# Side-chain replacements in a nanobody modelled against a DUF1244 protein

The target was a DUF1244 domain-containing protein from Erythrobacteraceae.

Target sequence (possibly one domain of the protein): MSDTQDPLDMLPDDVAADAFRRLVRHLQHRHDAQNIDLMGLSGFCRNCLADWIRDAGYDGSKDQARELIHGMPMDEWKATRQTEATPEQLDRMKASVAKNA

Starting nanobody, numbered sequentially along the chain: QVQLVESGGGLVQAGGSLRLSCAASGSISIFVLMGWYRQAPGKQREVVATSNKRGRTRYADSVKGRFTISRDNDKNTVDLQMNNLKPEDTADYYCRANRRLNLFESAEYWGQGTQVTVSS

Co-folded model of the target and the binder:
């Protein structure tokens, strides 16, 4: 029936889960990598990952998902890790997000 | 406009079975998450079972081994087979479906509910 199966669907779930957890832990470690810059570079960021685990079935709130992905409460992240976005960063983000369509 | 319509509720003796069905109208889009929730009188609504877009299922501990969620993406339906029912399963059961609209936004849809009463 499905003549064009996505190769990613053939990846075993446990392998995908371990790799995803490694990705998240890496992003938690790289707290210098700002969400605004991730958005500008790739069109997604930690907040997107939080939304995606909820899409996949995580039953926590939006805030709980964001805390899980960031490794700390969002109030703490904003106070200790997040920098104020520059106009240039915002422009790059807008251009990048437009490519997601 | 997406509407969720539940059916299959009713009165059943303890130890019995029921099958709930939920059909989504107005859209053929594949939802990222569909599921069943329940609310007993005087209690908060709780998750019963969910099935994501890839067919992975999750169950509340209280229903594991007794309830089975199944999803038909072609018909946009999600069913809940409830076996070995107990009086504590008595509740209004609600169908839920989530849809990803874009990077930042999702839409959440709820049915009107169907009553399940389990008599001892």

All structures and binding effects were predicted by computation, and none was measured experimentally.

1. R100K was expected to weaken binding greatly. In the starting design, the first incumbent, R100 of the binder's CDR3 formed a salt bridge with target D55. Lysine kept the charge, yet the variant could not be placed reliably on the target. Arginine's broad guanidinium group, with its several hydrogen-bond donors, may have mattered as well.

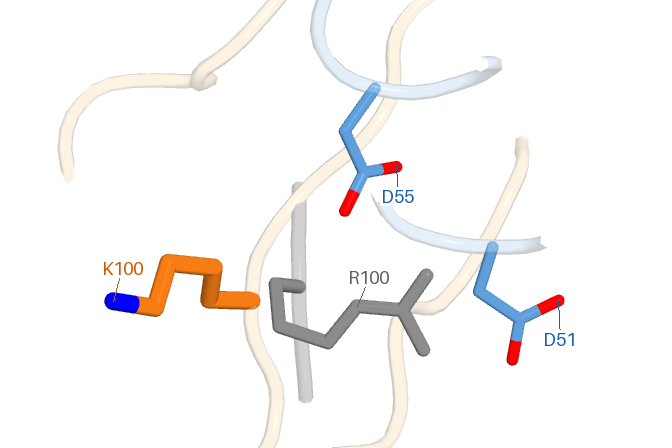
R100K near target D51 and D55, with the old side chain in gray, the new one in orange and target residues in blue. In every panel, a dashed line is a polar contact in that particular model; the description keeps to bonds found in a majority of the models.

2. R56F seemed to leave predicted affinity about where it was, and the incumbent stayed. In CDR2, a salt bridge to target D13 gave way to phenylalanine resting against the same residue. The charge pair was apparently dispensable.

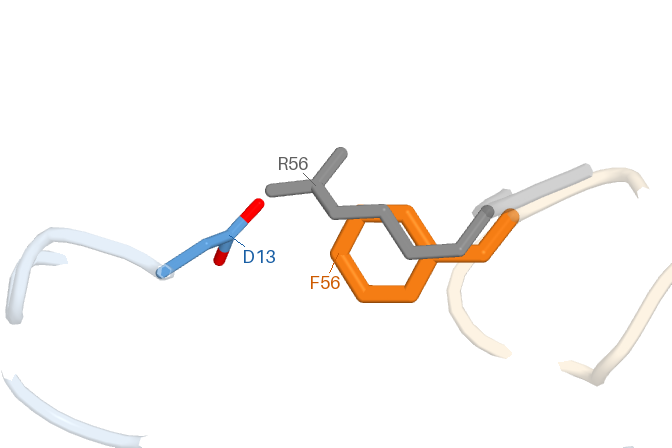
R56F beside target D13.

3. When R54G+N98R was put into the binder, predicted affinity rose, and the variant became the incumbent. Glycine at binder position 54, in CDR2, gave up a salt bridge to target D9. In CDR3, where N98 had made no stable contact, the longer arginine hydrogen-bonded to the backbone of target R54, despite lying near that residue's positive charge. The new reach may have helped, but neither replacement was tested alone.

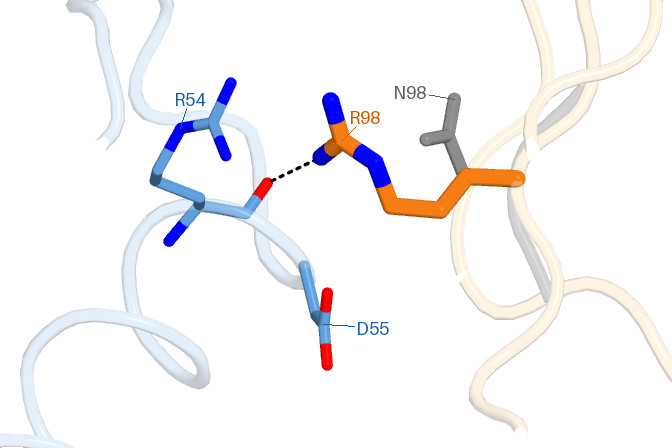
N98R with target R54 and D55.

4. The binder was changed by R58H, with no net effect on predicted binding. R58 in CDR2 had lain against target G57 and hydrogen-bonded to its backbone, whereas the shorter histidine only grazed target A56. Those arginine contacts evidently added little, and the incumbent was retained.

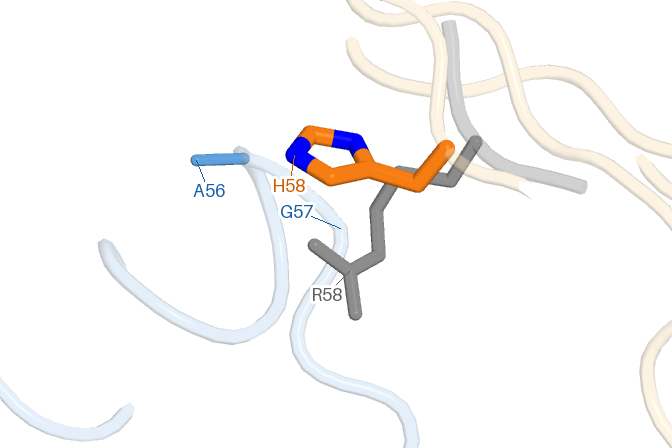
R58H near target A56 and G57.

5. R100Y was expected to weaken binding severely. Neutral tyrosine could not reproduce the salt bridge to target D55, and no dependable model of the complex emerged. Together with the lysine result, this suggested a need for arginine's particular combination of charge and shape.

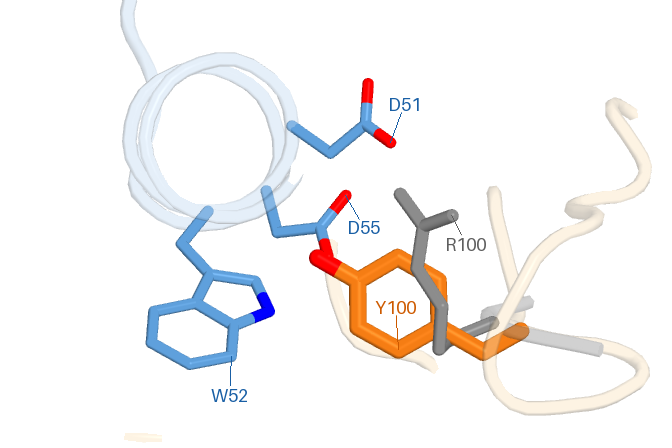
R100Y laid onto the earlier design's pose, with target D51, W52 and D55.

6. V32K appeared to leave predicted affinity lower. Like valine, lysine at this CDR1 position packed against target D55, but it formed no salt bridge. Binder R98 lost its backbone hydrogen bond, while binder R56, R98 and R100 gained packing on target D13, R54 and D51, respectively. Another positive charge near the CDR3 arginines may have been unfavorable.

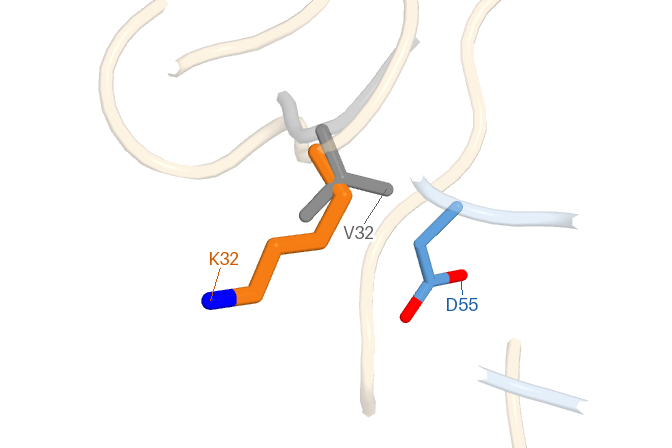
V32K beside target D55.

7. With L33Y in the binder, predicted affinity fell sharply. Tyrosine in CDR1 lay against target G57, as leucine had. Binder R58 lost its packing on that glycine, and binder R56 gained packing on target D13. Because glycine presents little more than backbone, a large rigid ring may have fitted poorly there, although the contacts did not explain so large a loss.

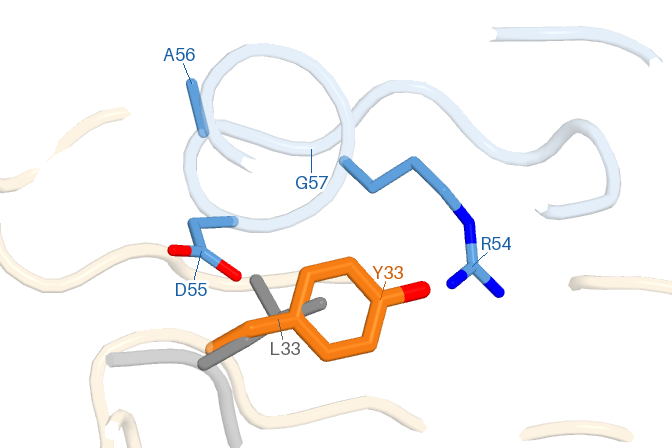
L33Y with target R54, D55, A56 and G57.

8. The replacement S106A was followed by enhanced predicted binding, and it was carried forward. Neither serine nor alanine at this CDR3 position made a lasting target contact. Elsewhere, binder R98 exchanged its hydrogen bond to target R54 for packing on that residue, and binder R58 no longer packed on target G57. The benefit was presumably indirect, perhaps through the shape of the loop.

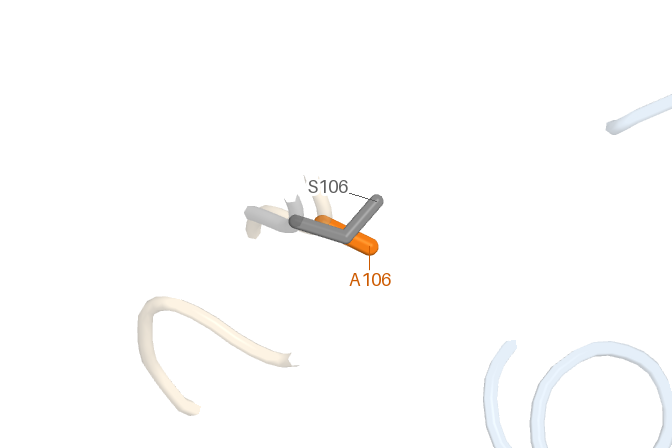
S106A, with no target residue close enough to be drawn.

9. N52W+F104L was expected to weaken binding greatly. In CDR2, tryptophan kept asparagine's backbone hydrogen bond and packing at target A56, adding a bond to the backbone of target D55 and packing on G57. In CDR3, leucine contacted target M39 and V97, where phenylalanine had contacted M39.

Other contacts shifted as well. Binder R98 gained a salt bridge and a backbone hydrogen bond to target D51, and the backbone of binder L103 bonded to target W52. However, binder L33, R56 and L103 lost their respective contacts with target G57, D13 and C48. The new contacts seemingly did not offset this rearrangement, which could not be assigned to either replacement.

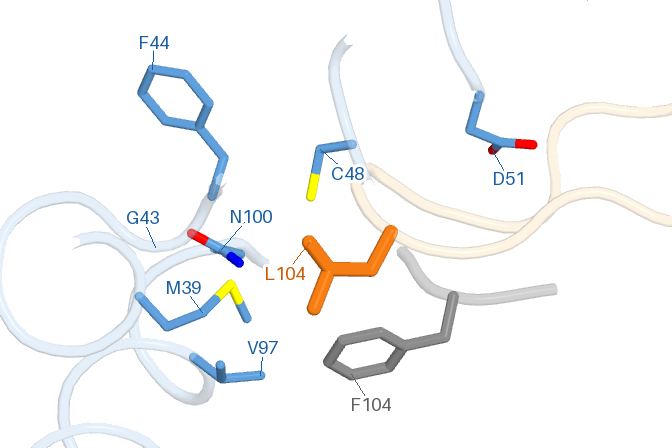
F104L with target M39, G43, F44, C48, D51, V97 and N100.

10. N52V+R56F seemed to leave predicted affinity far lower. Valine still packed on target A56, but its nonpolar side chain could not make asparagine's hydrogen bond. Phenylalanine again replaced the salt bridge to target D13 with packing. Since R56F had been tolerated in variant 2, N52V was the likelier cause, although it was not tested alone and the incumbent had since changed.

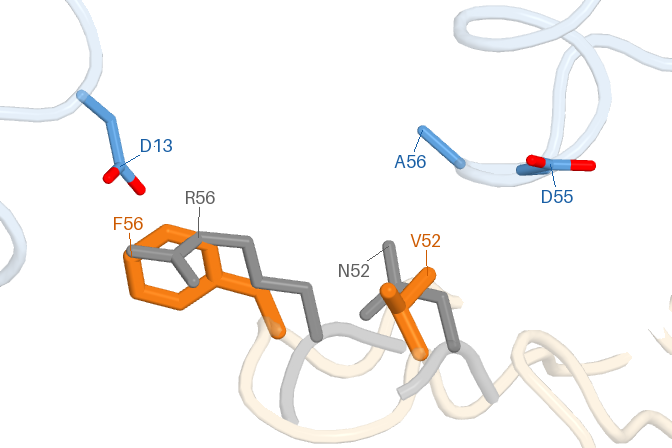
N52V+R56F with target D13, D55 and A56.

11. When V32Y+R98Q was introduced, predicted affinity dropped steeply, and the binding position became uncertain. In the incumbent, V32 packed on target D55, while R98 formed a salt bridge with it and lay against target R54. Added bulk and lost charge around the same aspartate could each have contributed. Removing a positive charge from beside target R54 did not rescue the pair.

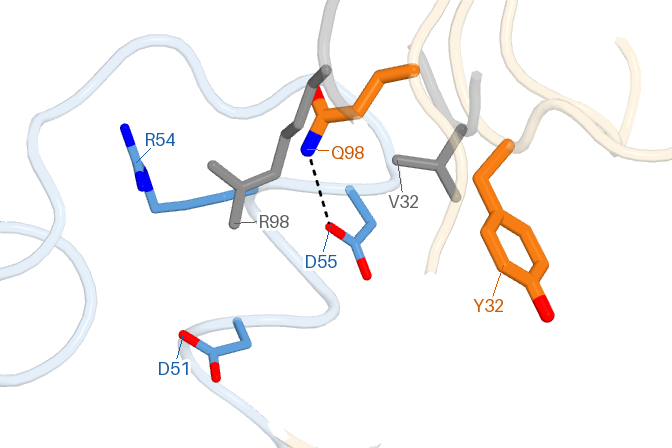
V32Y+R98Q with target D51, R54 and D55.

12. The binder was changed by N52Q+R56Y, and a large impairment of predicted binding followed. Glutamine preserved both the packing and the backbone hydrogen bond at target A56. Tyrosine packed on and hydrogen-bonded to target D13 in place of the salt bridge. These contacts did not explain the loss. Asparagine's compact shape may have mattered beyond its hydrogen bond, but the replacements were not separated.

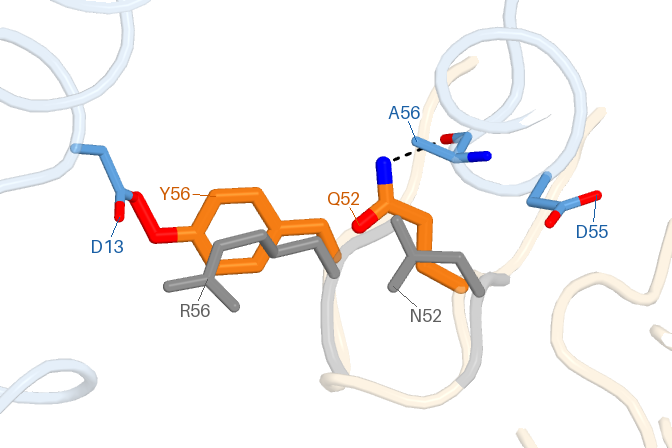
N52Q+R56Y with target D13, D55 and A56.

13. R98L+F104V was expected to weaken binding markedly. Leucine lost arginine's salt bridge to target D55 and only brushed that residue and target R54. Valine lost phenylalanine's packing on target M39 and made only faint contact with D51. Both shorter side chains had drawn back from the target, and either could have contributed.

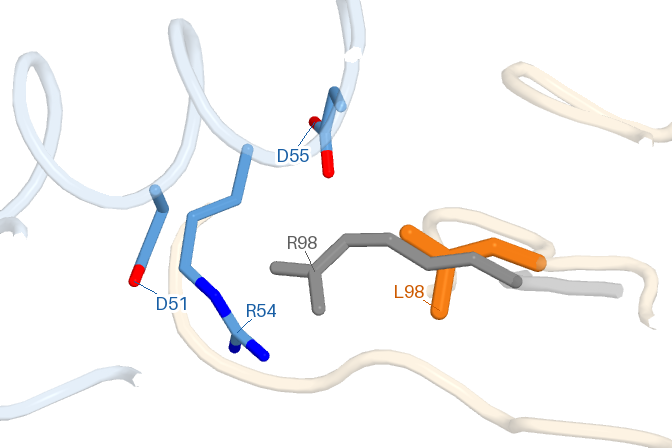
R98L with target D51, R54 and D55.

14. L33T appeared to leave predicted affinity lower. Threonine formed a hydrogen bond to the backbone of target D55 but gave up leucine's packing on target G57. Taken with the tyrosine result, this suggested that the site suited a medium-sized aliphatic side chain better than a small polar one or a large ring.

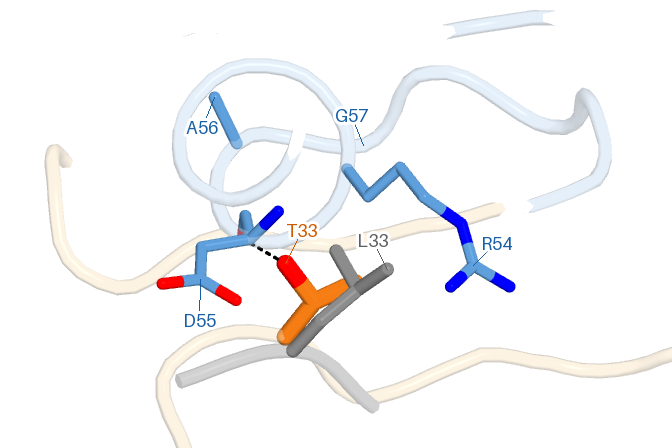
L33T with target R54, D55, A56 and G57.

15. When F104K was put into the binder, predicted affinity held, and the incumbent stayed. Phenylalanine's packing on target M39 was replaced by light contacts with M39, D51 and M93. An aromatic ring was thus apparently not essential. Lysine's long hydrocarbon stem may have partly stood in for it, with the charged tip tolerated near the acidic D51.

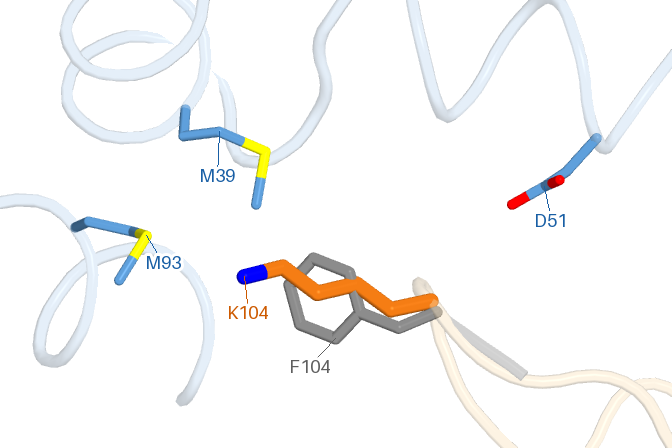
F104K with target M39, D51 and M93.

16. The replacement L103I was followed by enhanced predicted binding, and the variant became the incumbent. Leucine in CDR3 had packed on target M39 and C48, whereas isoleucine packed on C48 and W52. The two are equal in size and similarly hydrophobic, so branching closer to the backbone probably gave a better fit against the target's tryptophan.

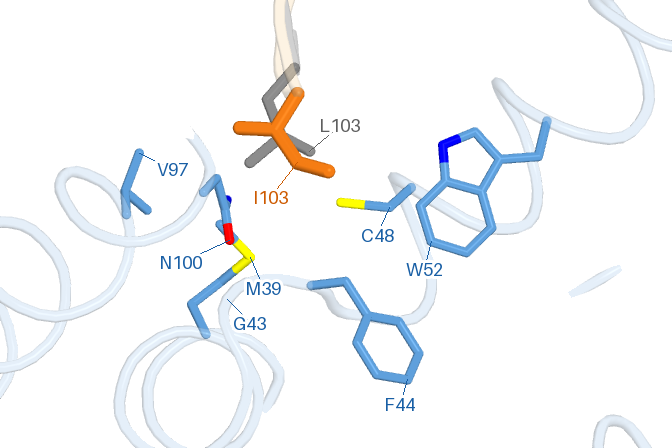
L103I with target M39, G43, F44, C48, W52, V97 and N100.

17. L33F+I103M was expected to weaken binding greatly. Phenylalanine stayed against target G57, but methionine left isoleucine's partners, target C48 and W52, for M39 and V97. Binder Y37 gained a hydrogen bond to target D59 and binder E108 a salt bridge to target R54, while framework V47 lost its packing on D59. The ring at position 33 recalled variant 7, although the altered packing at 103 could also have been responsible.

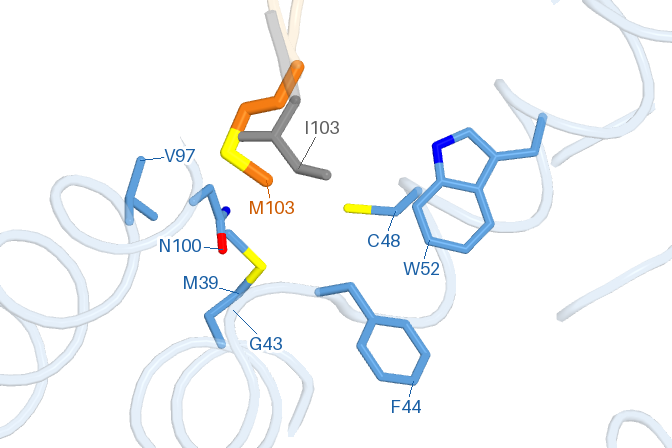
I103M with target M39, G43, F44, C48, W52, V97 and N100.

18. F104V seemed to leave predicted affinity lower. In the incumbent, phenylalanine packed on target M39 and V97, whereas valine only skimmed M39 and D51. Because the longer lysine had been tolerated, reach probably mattered more here than hydrophobicity alone. This replacement may also have accounted for part of the loss in variant 13.

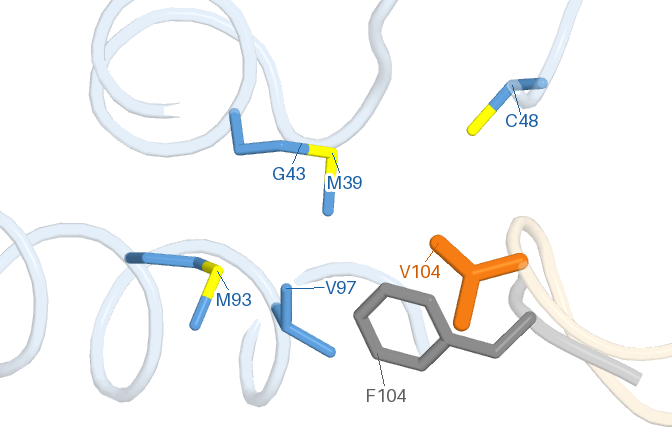
F104V with target M39, G43, C48, M93 and V97.

19. With R56H in the binder, predicted affinity was essentially unchanged, and the incumbent was retained. Histidine packed on and hydrogen-bonded to target D13 in place of arginine's salt bridge. As in variant 2, contact without a firm positive charge appeared sufficient.

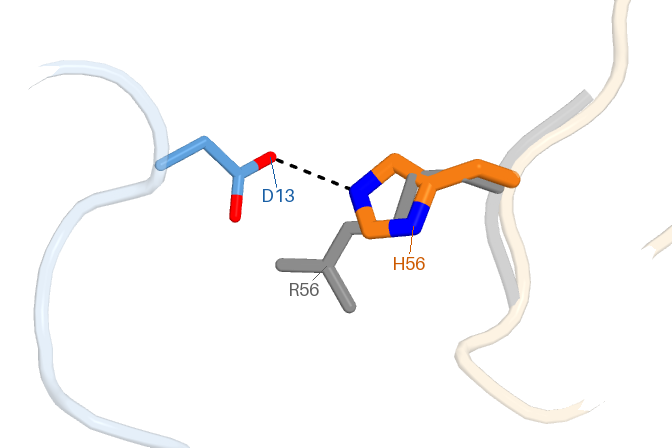
R56H beside target D13.

The best design overall was variant 16, which carried R54G+N98R+L103I+S106A. Its interface was modelled with confidence, and it was predicted to bind far better than the starting nanobody.

Final sequence: QVQLVESGGGLVQAGGSLRLSCAASGSISIFVLMGWYRQAPGKQREVVATSNKGGRTRYADSVKGRFTISRDNDKNTVDLQMNNLKPEDTADYYCRARRRLNIFEAAEYWGQGTQVTVSS

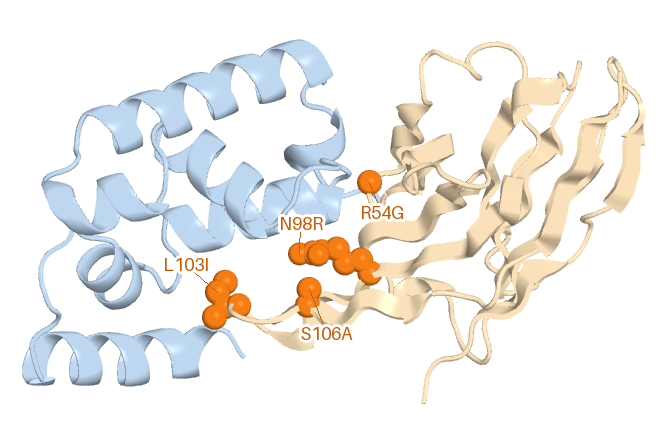
The final complex, with the target in pale blue, the binder in pale orange and the side chains that differ from the start as orange spheres.

The predictions favored a binder that surrounded target D55 with arginines at 98 and 100 and a compact valine at 32. R100 accepted neither lysine nor tyrosine, while the support for R98 came only from paired replacements. The closeness of binder R96 and R98 to the positive target R54 was tolerated. Along the adjoining target backbone, the preferred arrangement was binder L33 against G57 and binder N52 hydrogen-bonded to A56, though N52 was also never changed alone.

On the target's hydrophobic patch, the predictions favored isoleucine at binder position 103, against C48 and W52, and a far-reaching side chain at 104, where phenylalanine met M39 and V97 and lysine was tolerated. Alanine was preferred to serine at 106 without any stable target contact. Binder positions 56 and 58 were permissive, and the salt bridge from binder position 54 could be given up when N98R accompanied the change.

The predictions disfavored replacing R100, or placing lysine at 32, tyrosine or threonine at 33, or valine at 104. Extra hydrogen bonds and salt bridges did not by themselves improve predicted binding when established packing was lost.